The starting design was a 115-residue nanobody set against a NIPSNAP domain-containing protein from Bacillales. Every structure and binding change described here was computed, and none was measured.

Target sequence: MVYRVRTYEIIPDVLPQFNHFFHEYLLPNQIRFGAVLIGRWVNMGRTKITAIWKYESMDHLKQIEKSIKETSLHQIAQSYRKTIEPLFISTHEEYWNMTGSYNGEGDVK

Starting nanobody: QVQLQESGGGLVQAGGSLRLSCAASGSIADAAFMTWYRQAPGKQREWVATMITSGRIRYASSVEGRFTLSRDNAKNTVYLQMNSLKPEDTAVYYCNLFEDGDSYWGQGTQVTVSS

Co-folded model of the target and the binder:
């Protein structure tokens, strides 16, 4: 399992447009091909977004990205983006491993 | 490797104008994002304006209508035209270029607006 951690420094006034673009144009394609969104958060000052995605491997991630580029939704998303960009100023991306297995029971004793 | 050099800062009275320049050592034609920031003493760095490759521009609400971002690809230079300057515009202005996951910064140029 590999986790992609991507942080955007966003343009302060465009958070609603970026969220709309993500939810309507980006997220469906990722899920369709097997990416799992762990979470996507904005900081309290609304200057940064961090998203964490889970993939089976780096090869799985590359296969997903290739598959997405072949979809009509990807083409529509690229065209729509051009009407609303810029949405962010910079991005930073890292690939992480989980430090162990954690169950979903939430029982901390 | 891109190096950035800002210039054009100075002291100006309120209502005046300045034009900042950001000269790049490499081509800016394909730069994904060209951004001006500013930082007043004791404050966090504040976003001012960003231009992308297509030429689309966004401005901070505090400067919109007064500041104009432009570029000259032949001179590898980005400009920030600042009109109707106010004392609250006093800051060090930084040029930033973001390309292919890399961020490049200039050293900053001081703008001081007197009342």
């Amino acid at each position: 399992m590999v986790y992609r951690v991507r942080t955007y420094e966003i343009i302060p006034d465009v958070l609603p447009q970026f969220n709309h673009f993500f939810h309507e144009y980006l997220l469906p394609n990722q899920i369709r091909f097997g990416a799992v969104l762990i979470g996507r958060w904005v900081n309290m000052g609304r200057t940064k977004i961090t998203a964490i995605w889970k993939y089976e491997s780096m090869d799985h991630l590359k296969q997903i990205e290739k598959s997405i580029k072949e979809t009509s939704l990807h083409q529509i998303a690229q065209s729509y983006r051009k009407t609303i960009e810029p949405l962010f100023i910079s991005t930073h991306e890292e690939y992480w491993n989980m430090t162990g297995s954690y169950n979903g029971e939430g029982d901390v004793k | 490797q891109v190096q950035l050099q800002e210039s054009g800062g100075g002291l100006v009275q309120a209502g005046g104008s300045l034009r900042l320049s950001c000269a790049a050592s490499g081509s800016i034609a394909d730069a994904a994002f060209m951004t001006w920031y500013r930082q007043a003493p004791g404050k966090q760095r504040e976003w001012v304006a960003t231009m992308i490759t297509s030429g689309r521009i966004r401005y901070a609400s505090s400067v919109e209508g007064r500041f104009t971002l432009s570029r000259d690809n032949a001179k590898n230079t980005v400009y920030l035209q600042m009109n109707s300057l106010k004392p609250e515009d006093t800051a060090v202005y930084y040029c930033n270029l973001f390309e292919d996951g890399d961020s490049y910064w200039g050293q900053g140029t001081q703008v001081t607006v007197s009342s």

With each chain numbered sequentially, the site centred on target residues 83 to 91. In the binder's CDR1, Phe33 and Thr35 met target Ile89, as did framework Trp47, which also reached target Ile11 and Pro12. In CDR2, Ile52, Arg56 and Arg58 held the target loop around Glu85 and Pro86, while CDR3 laid Phe98 against the adjoining strand. Each trial mutated the best nanobody so far, called the template.

## Trial 1: F98Y

F98Y added a hydroxyl to the ring resting on target Ser90 and Thr91. The prediction flagged it as probably looser than the template. No reliable pose emerged, so the cause was unclear, though the hydroxyl may have lacked a partner in this setting.

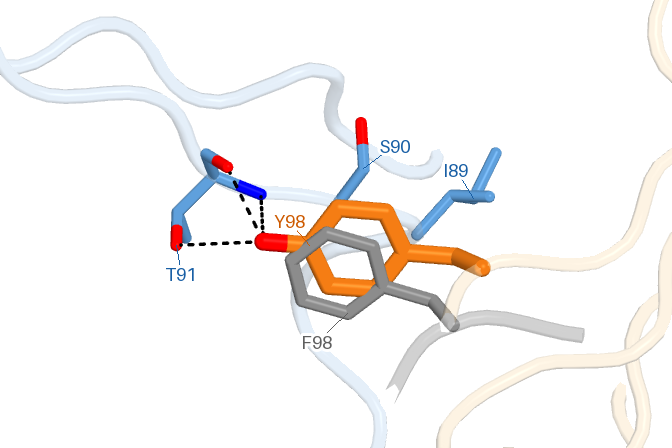
F98Y beside target Ile89, Ser90 and Thr91, with the old side chain gray, the new one orange and target residues blue. The close-ups each come from a single predicted structure, whose polar contacts are dashed; some don't hold up in repeat predictions, and the text doesn't count them.

## Trial 2: T50V/S54G/R56N/R58H

Binder Thr50 and Ser54 only grazed the target, whereas Arg56 hydrogen-bonded to its backbone at Thr83 and Glu85, and Arg58 at Ile84 and Pro86. The mutant was classified computationally as affinity-reducing and could not be placed with confidence. Asparagine and histidine perhaps lacked the reach of the arginines.

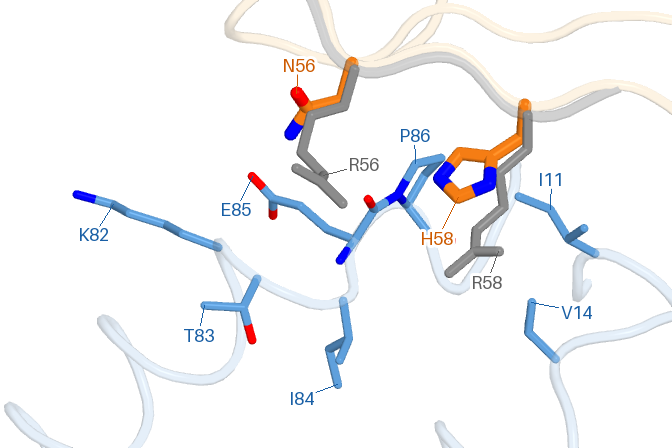
R58H and R56N overlaid on the template's pose, near target Thr83 to Pro86.

## Trial 3: F33M/R56K

This pair replaced the ring lying on target Phe88 and Ile89 and the arginine bonded to target Thr83 and Glu85. The variant was predicted to perform on par with the template, which was retained. Met33 covered the same two residues as the ring, and Lys56 bonded to the backbone of target Lys82, suggesting an even exchange.

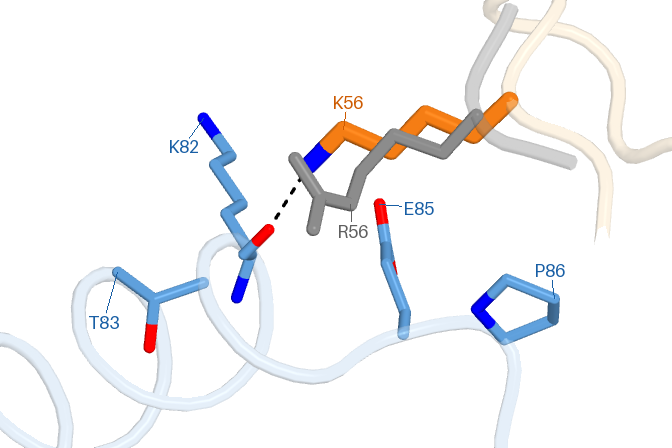
R56K with target Lys82, Thr83, Glu85 and Pro86.

## Trial 4: I52F

I52F put an aromatic ring where isoleucine had leaned on target Glu85 and Pro86. In the model, the variant behaved as a compromised binder. Its placement was uncertain; the larger side chain may have been hard to accommodate with its neighbours unchanged.

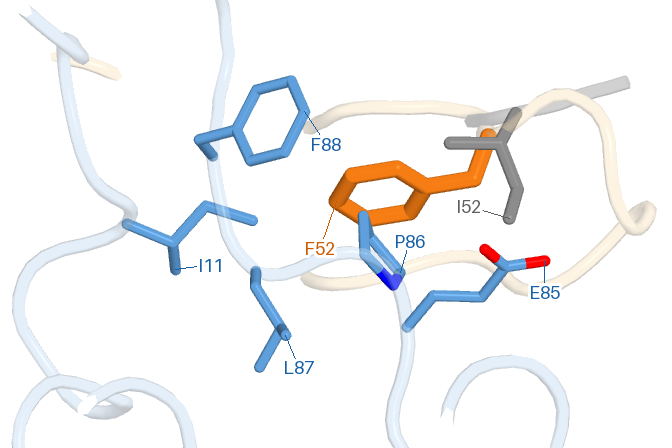
I52F overlaid on the template's pose, near target Ile11 and Glu85 to Phe88.

## Trial 5: F33L/I52M/R56Q/F98L

Leucines replaced the binder's rings along target Phe88 to Thr91, while Ile52 and Arg56 changed beside target Glu85. Together the mutations were predicted to make the binder less sticky. No dependable contacts remained to inspect, but the loss of both broad aromatic surfaces could have contributed.

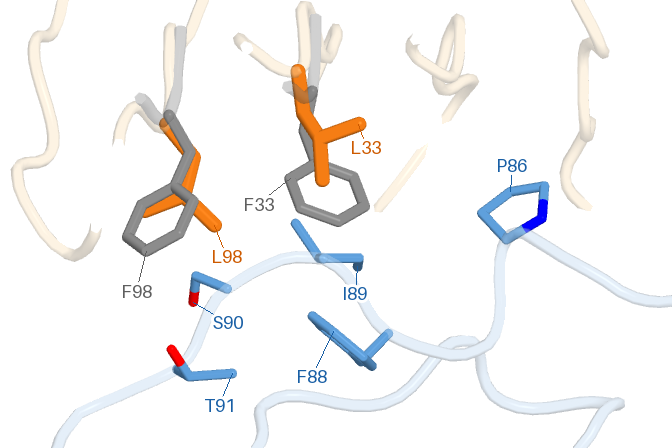
F98L and F33L overlaid on the template's pose, near target Pro86 and Phe88 to Thr91.

## Trial 6: A29S/F33N/I52L/G101D

Binder Ala29 and Gly101 had no lasting contacts; Phe33 touched target Phe88 and Ile89, and Ile52 touched target Glu85 and Pro86. The combination was flagged as likely to bind more loosely than the template. Without a settled pose, the predicted loss could not be traced to any one mutation.

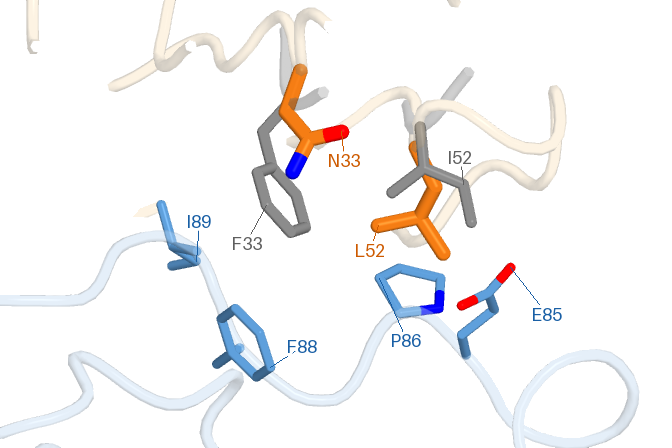
F33N and I52L overlaid on the template's pose, near target Glu85, Pro86, Phe88 and Ile89.

## Trial 7: R56F/R58G

These mutations removed both arginines that gripped the target backbone from Thr83 to Pro86. The model classed the mutant as affinity-reducing and left its position unresolved. Neither replacement could donate a side-chain hydrogen bond, and glycine presumably also gave up the packing against target Ile11, Val14 and Pro86.

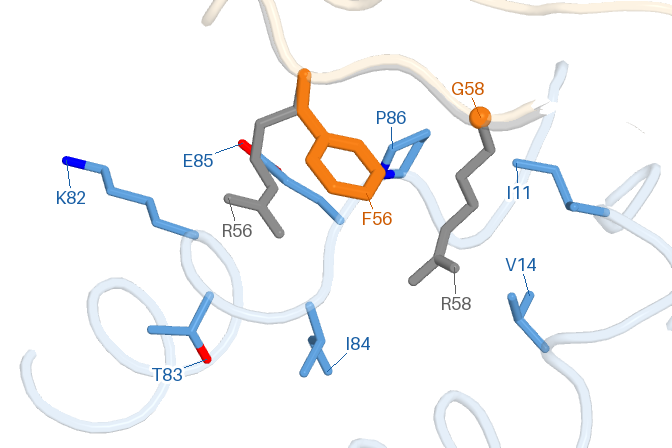
R56F and R58G overlaid on the template's pose, near target Ile11, Val14 and Lys82 to Pro86.

## Trial 8: I52V/S54H/R58L/F98H

Binder Ile52, Ser54 and Arg58 had faced the target's Glu85 loop, and Phe98 its Ser90 and Thr91. Against the target, the variant was computed to perform worse than the template. No trustworthy pose resulted, though leucine's inability to replace the hydrogen bonds of Arg58 was one plausible cost.

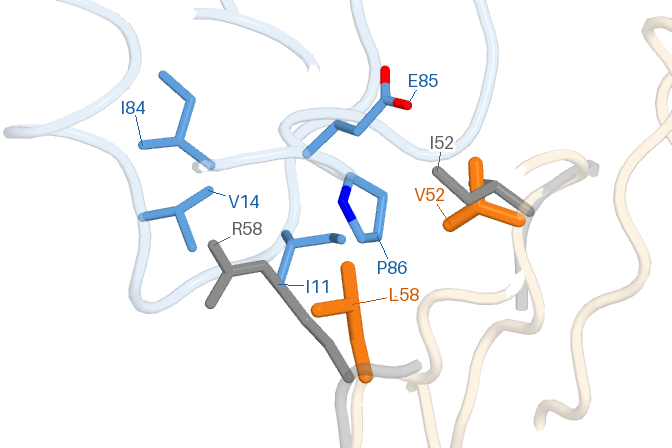
R58L and I52V overlaid on the template's pose, near target Ile11, Val14 and Ile84 to Pro86.

## Trial 9: T35V

T35V exchanged a hydroxyl for a methyl group on a side chain touching target Ile89. The modelled variant behaved as a weaker binder, with no clear placement. Because threonine and valine are nearly alike in shape, the result suggested a role for the hydroxyl that the contacts did not reveal.

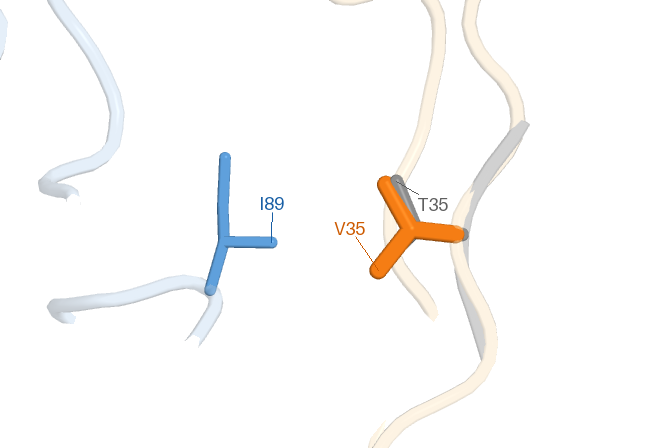
T35V overlaid on the template's pose, beside target Ile89.

## Trial 10: F33N

F33N placed a small amide where the ring had covered target Phe88 and Ile89. It was predicted to render the binder stickier, and the variant became the template. Asn33 still touched target Ile89 and now hydrogen-bonded to its backbone. An amide can pair with a strand's exposed peptide groups, which may explain its advantage over the ring. In trial 6, the accompanying mutations had apparently masked this benefit.

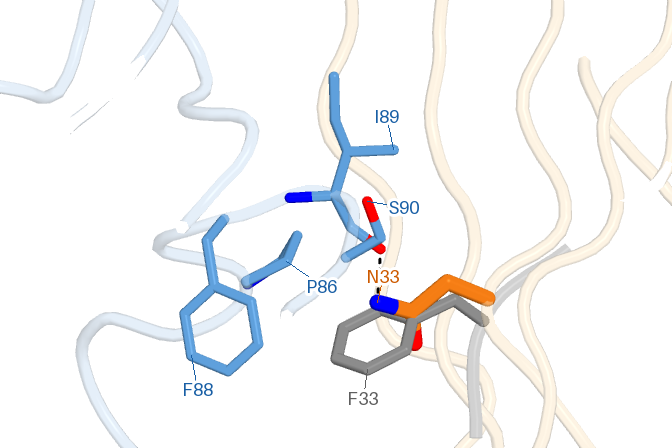
F33N with target Pro86, Phe88, Ile89 and Ser90.

## Trial 11: R58W/F98L

Binder Arg58 lay against target Val14 and Pro86 and bonded to the loop backbone, while Phe98 covered target Ser90 and Thr91. The calculation flagged the pair as probably far looser than the template and gave no firm pose. Rigid tryptophan likely could not reproduce arginine's bonds, and leucine offered the strand less surface.

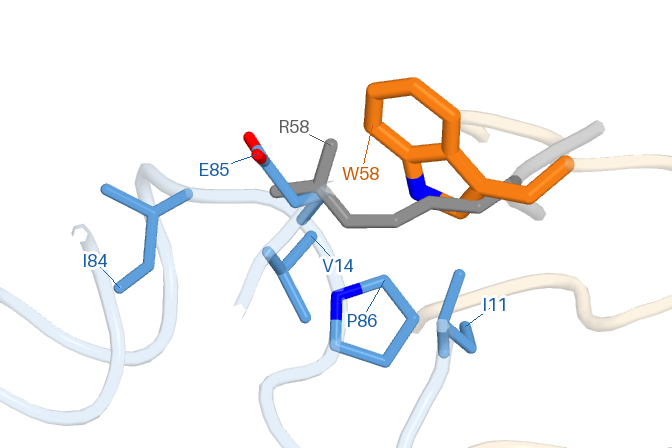
R58W with target Ile11, Val14 and Ile84 to Pro86.

## Trial 12: I52F/R56W

Aromatic residues replaced Ile52, which touched target Glu85 and Pro86, and Arg56, which bonded to the target backbone at Thr83 and Glu85. The mutant was predicted to be affinity-enhancing and was carried forward.

The pose shifted. Phe52 nestled against target Ile11, Pro86 and Ile89, and Trp56 lay on target Glu85 and Pro86. Binder Arg58 let go of target Val14 and Ile84 but formed salt bridges with Asp13 and Glu85. Binder Tyr37 lost target Ile89, and binder Arg45 approached the like charge of target Lys48. The new hydrophobic cluster and ion pairs evidently outweighed those costs. Since I52F alone had fared worse, its fit probably depended on Asn33, Trp56 or both.

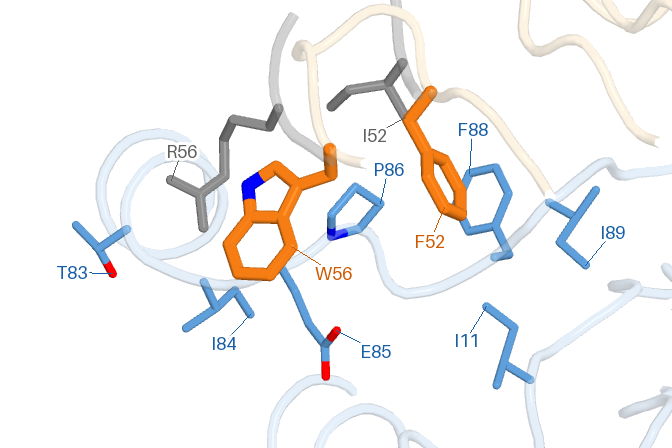
I52F and R56W with target Ile11, Thr83 to Pro86, Phe88 and Ile89.

## Trial 13: S103N

S103N lengthened a CDR3 residue that had no persistent contact with the target. The variant was predicted to perform better than the template and replaced it. Asn103 hydrogen-bonded to the backbone of target Thr91, so its amide probably bridged a gap too wide for serine.

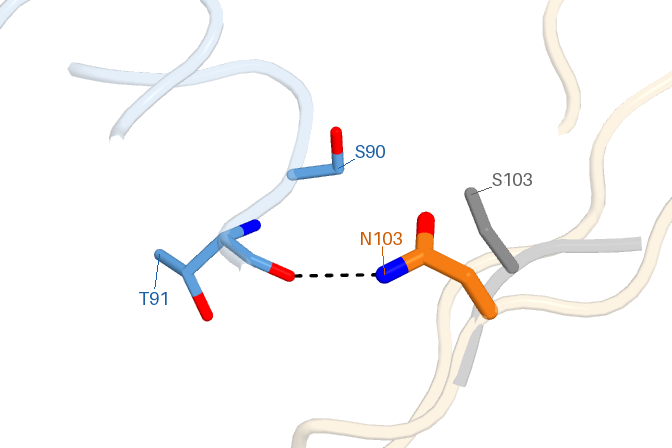
S103N with target Ser90 and Thr91.

## Trial 14: T35I/T50I/F52A/F98W

Binder Thr35, Phe52 and, marginally, Thr50 converged on target Ile89, while Phe98 rested farther along the strand. In the prediction, the variant behaved as a severely compromised binder with no defined pose. Alanine would have emptied the hydrophobic cluster, and the three larger residues may have crowded the strand.

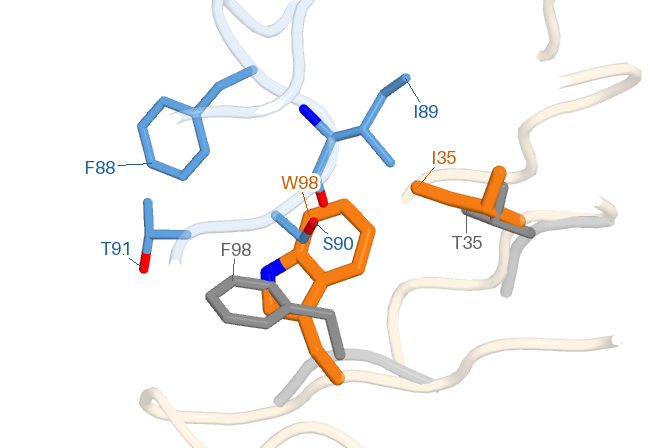
F98W and T35I overlaid on the template's pose, near target Phe88 to Thr91.

## Trial 15: F52L/G101E

Binder Phe52 spanned target Ile11, Pro86 and Ile89, whereas Gly101 just brushed target Thr91. The mutations left the binder much less sticky in the model, and its placement doubtful. Leucine may have filled the hydrophobic patch poorly, or glutamate may have disturbed a CDR3 turn suited to glycine.

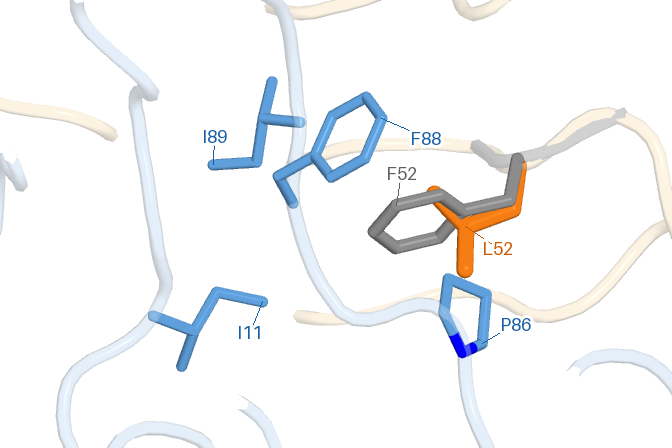
F52L overlaid on the template's pose, near target Ile11, Pro86, Phe88 and Ile89.

## Trial 16: R58K/G101Y

Binder Arg58 touched target Ile11 and paired with Asp13 and Glu85, while Gly101 skimmed target Thr91. The variant was flagged as probably much looser, and no convincing complex was predicted. Lysine kept the charge but lacked the broad guanidinium group suited to engaging two carboxylates. The bulky tyrosine could equally have been responsible.

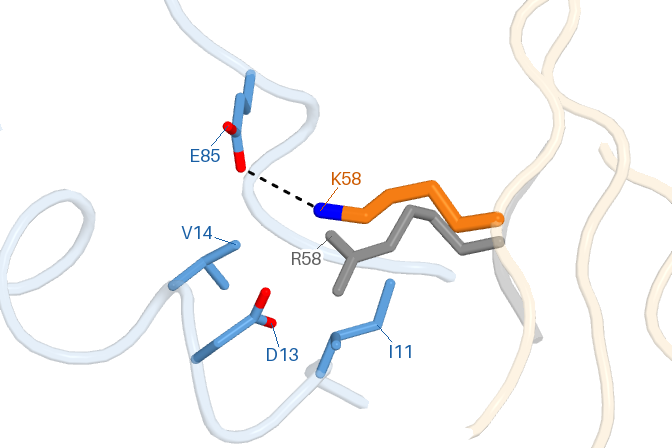
R58K with target Ile11, Asp13, Val14 and Glu85.

## Trial 17: F52L/W56R

This pair removed both CDR2 rings, which together covered target Ile11, Glu85, Pro86 and Ile89. Its computed classification was strongly affinity-reducing, and the new contacts could not be established. Arginine had served at position 56 before the pose shifted, so suspicion fell on F52L, shared with trial 15, although that mutation was never tested alone.

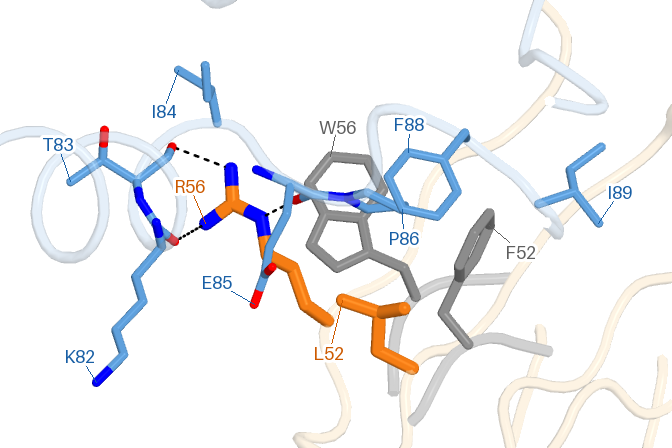
W56R and F52L with target Lys82 to Pro86, Phe88 and Ile89.

## Trial 18: M34V/T53G/W56K/F98Y

Binder Met34 and Thr53 made no steady contacts; Trp56 lay on target Glu85 and Pro86, and Phe98 on target Ser90 and Thr91. The variant was predicted to outperform the template and was adopted.

Lys56 formed a salt bridge with target Glu85. Tyr98 kept the old ring's contacts, reached target Phe88 and hydrogen-bonded to Thr91. Val34 and Gly53 stayed out of contact but might have adjusted the binder's loops, and no single mutation could be credited. The contrast with trial 1 suggested that tyrosine needed surroundings that brought it to a hydrogen-bonding partner.

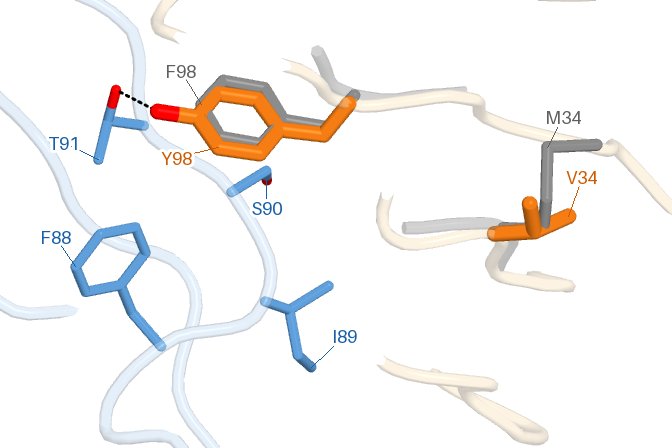
F98Y and M34V with target Phe88 to Thr91.

## Trial 19: F52L/R58D/N96T/Y98G

Binder Asn96 had no regular contact, but Phe52 occupied the hydrophobic patch, Arg58 bridged target Asp13 and Glu85, and Tyr98 held the strand. The variant behaved as a far poorer binder in the model and had no credible pose. Aspartate was likely repelled by the two target acids, while losing both rings would have stripped away packing.

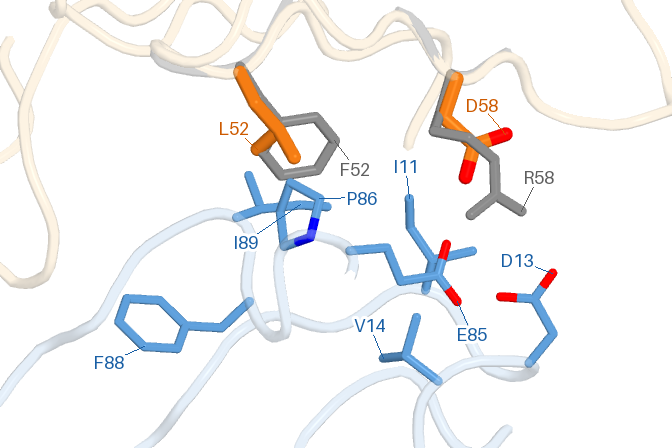
F52L and R58D overlaid on the template's pose, near target Ile11, Asp13, Glu85, Pro86 and Ile89.

## The final design

The best design came from trial 18 and was predicted to bind far better than the start. It carried F33N/M34V/I52F/T53G/R56K/F98Y/S103N, and its interface was modelled with confidence.

Final nanobody: QVQLQESGGGLVQAGGSLRLSCAASGSIADAANVTWYRQAPGKQREWVATMFGSGKIRYASSVEGRFTLSRDNAKNTVYLQMNSLKPEDTAVYYCNLYEDGDNYWGQGTQVTVSS

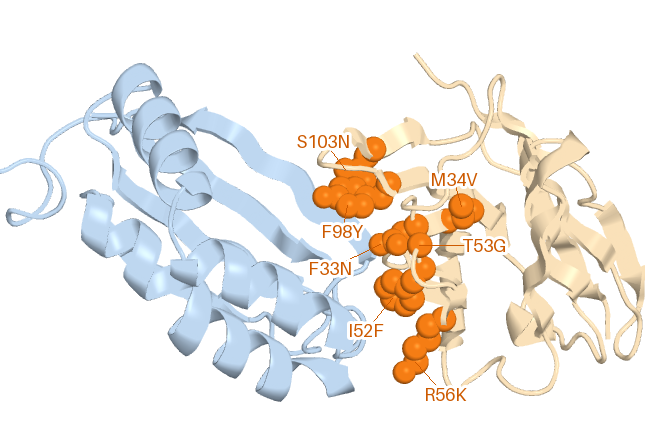
The final complex, with the target pale blue, the binder pale orange and side chains that differ from the start as orange spheres.

The predictions favored a hydrophobic centre flanked by polar anchors. At the centre, binder Trp47 and Phe52 covered target Ile11 and Ile89, with Phe52 also reaching target Pro86 and Thr35 resting on target Ile89. Along the strand, they favored asparagines at binder positions 33 and 103, bonded to the target backbone at Ile89 and Thr91, and an aromatic ring at 98, ultimately a hydrogen-bonding tyrosine. The target's acids called for positive partners: Arg58 for Asp13 and Glu85, Lys56 for Glu85, and framework Arg45 for Glu9. Position 56 was comparatively tolerant, accepting arginine, tryptophan or lysine in different templates.

The predictions disfavored valine at binder position 35 and every variant that replaced Arg58 or Gly101, shrank Phe52 or put an aliphatic residue at 98, although only T35V among these was tested alone. They also argued against judging a ring apart from its neighbours, since Phe52 and Tyr98 each lowered predicted binding in the starting design, yet both belonged to the best one.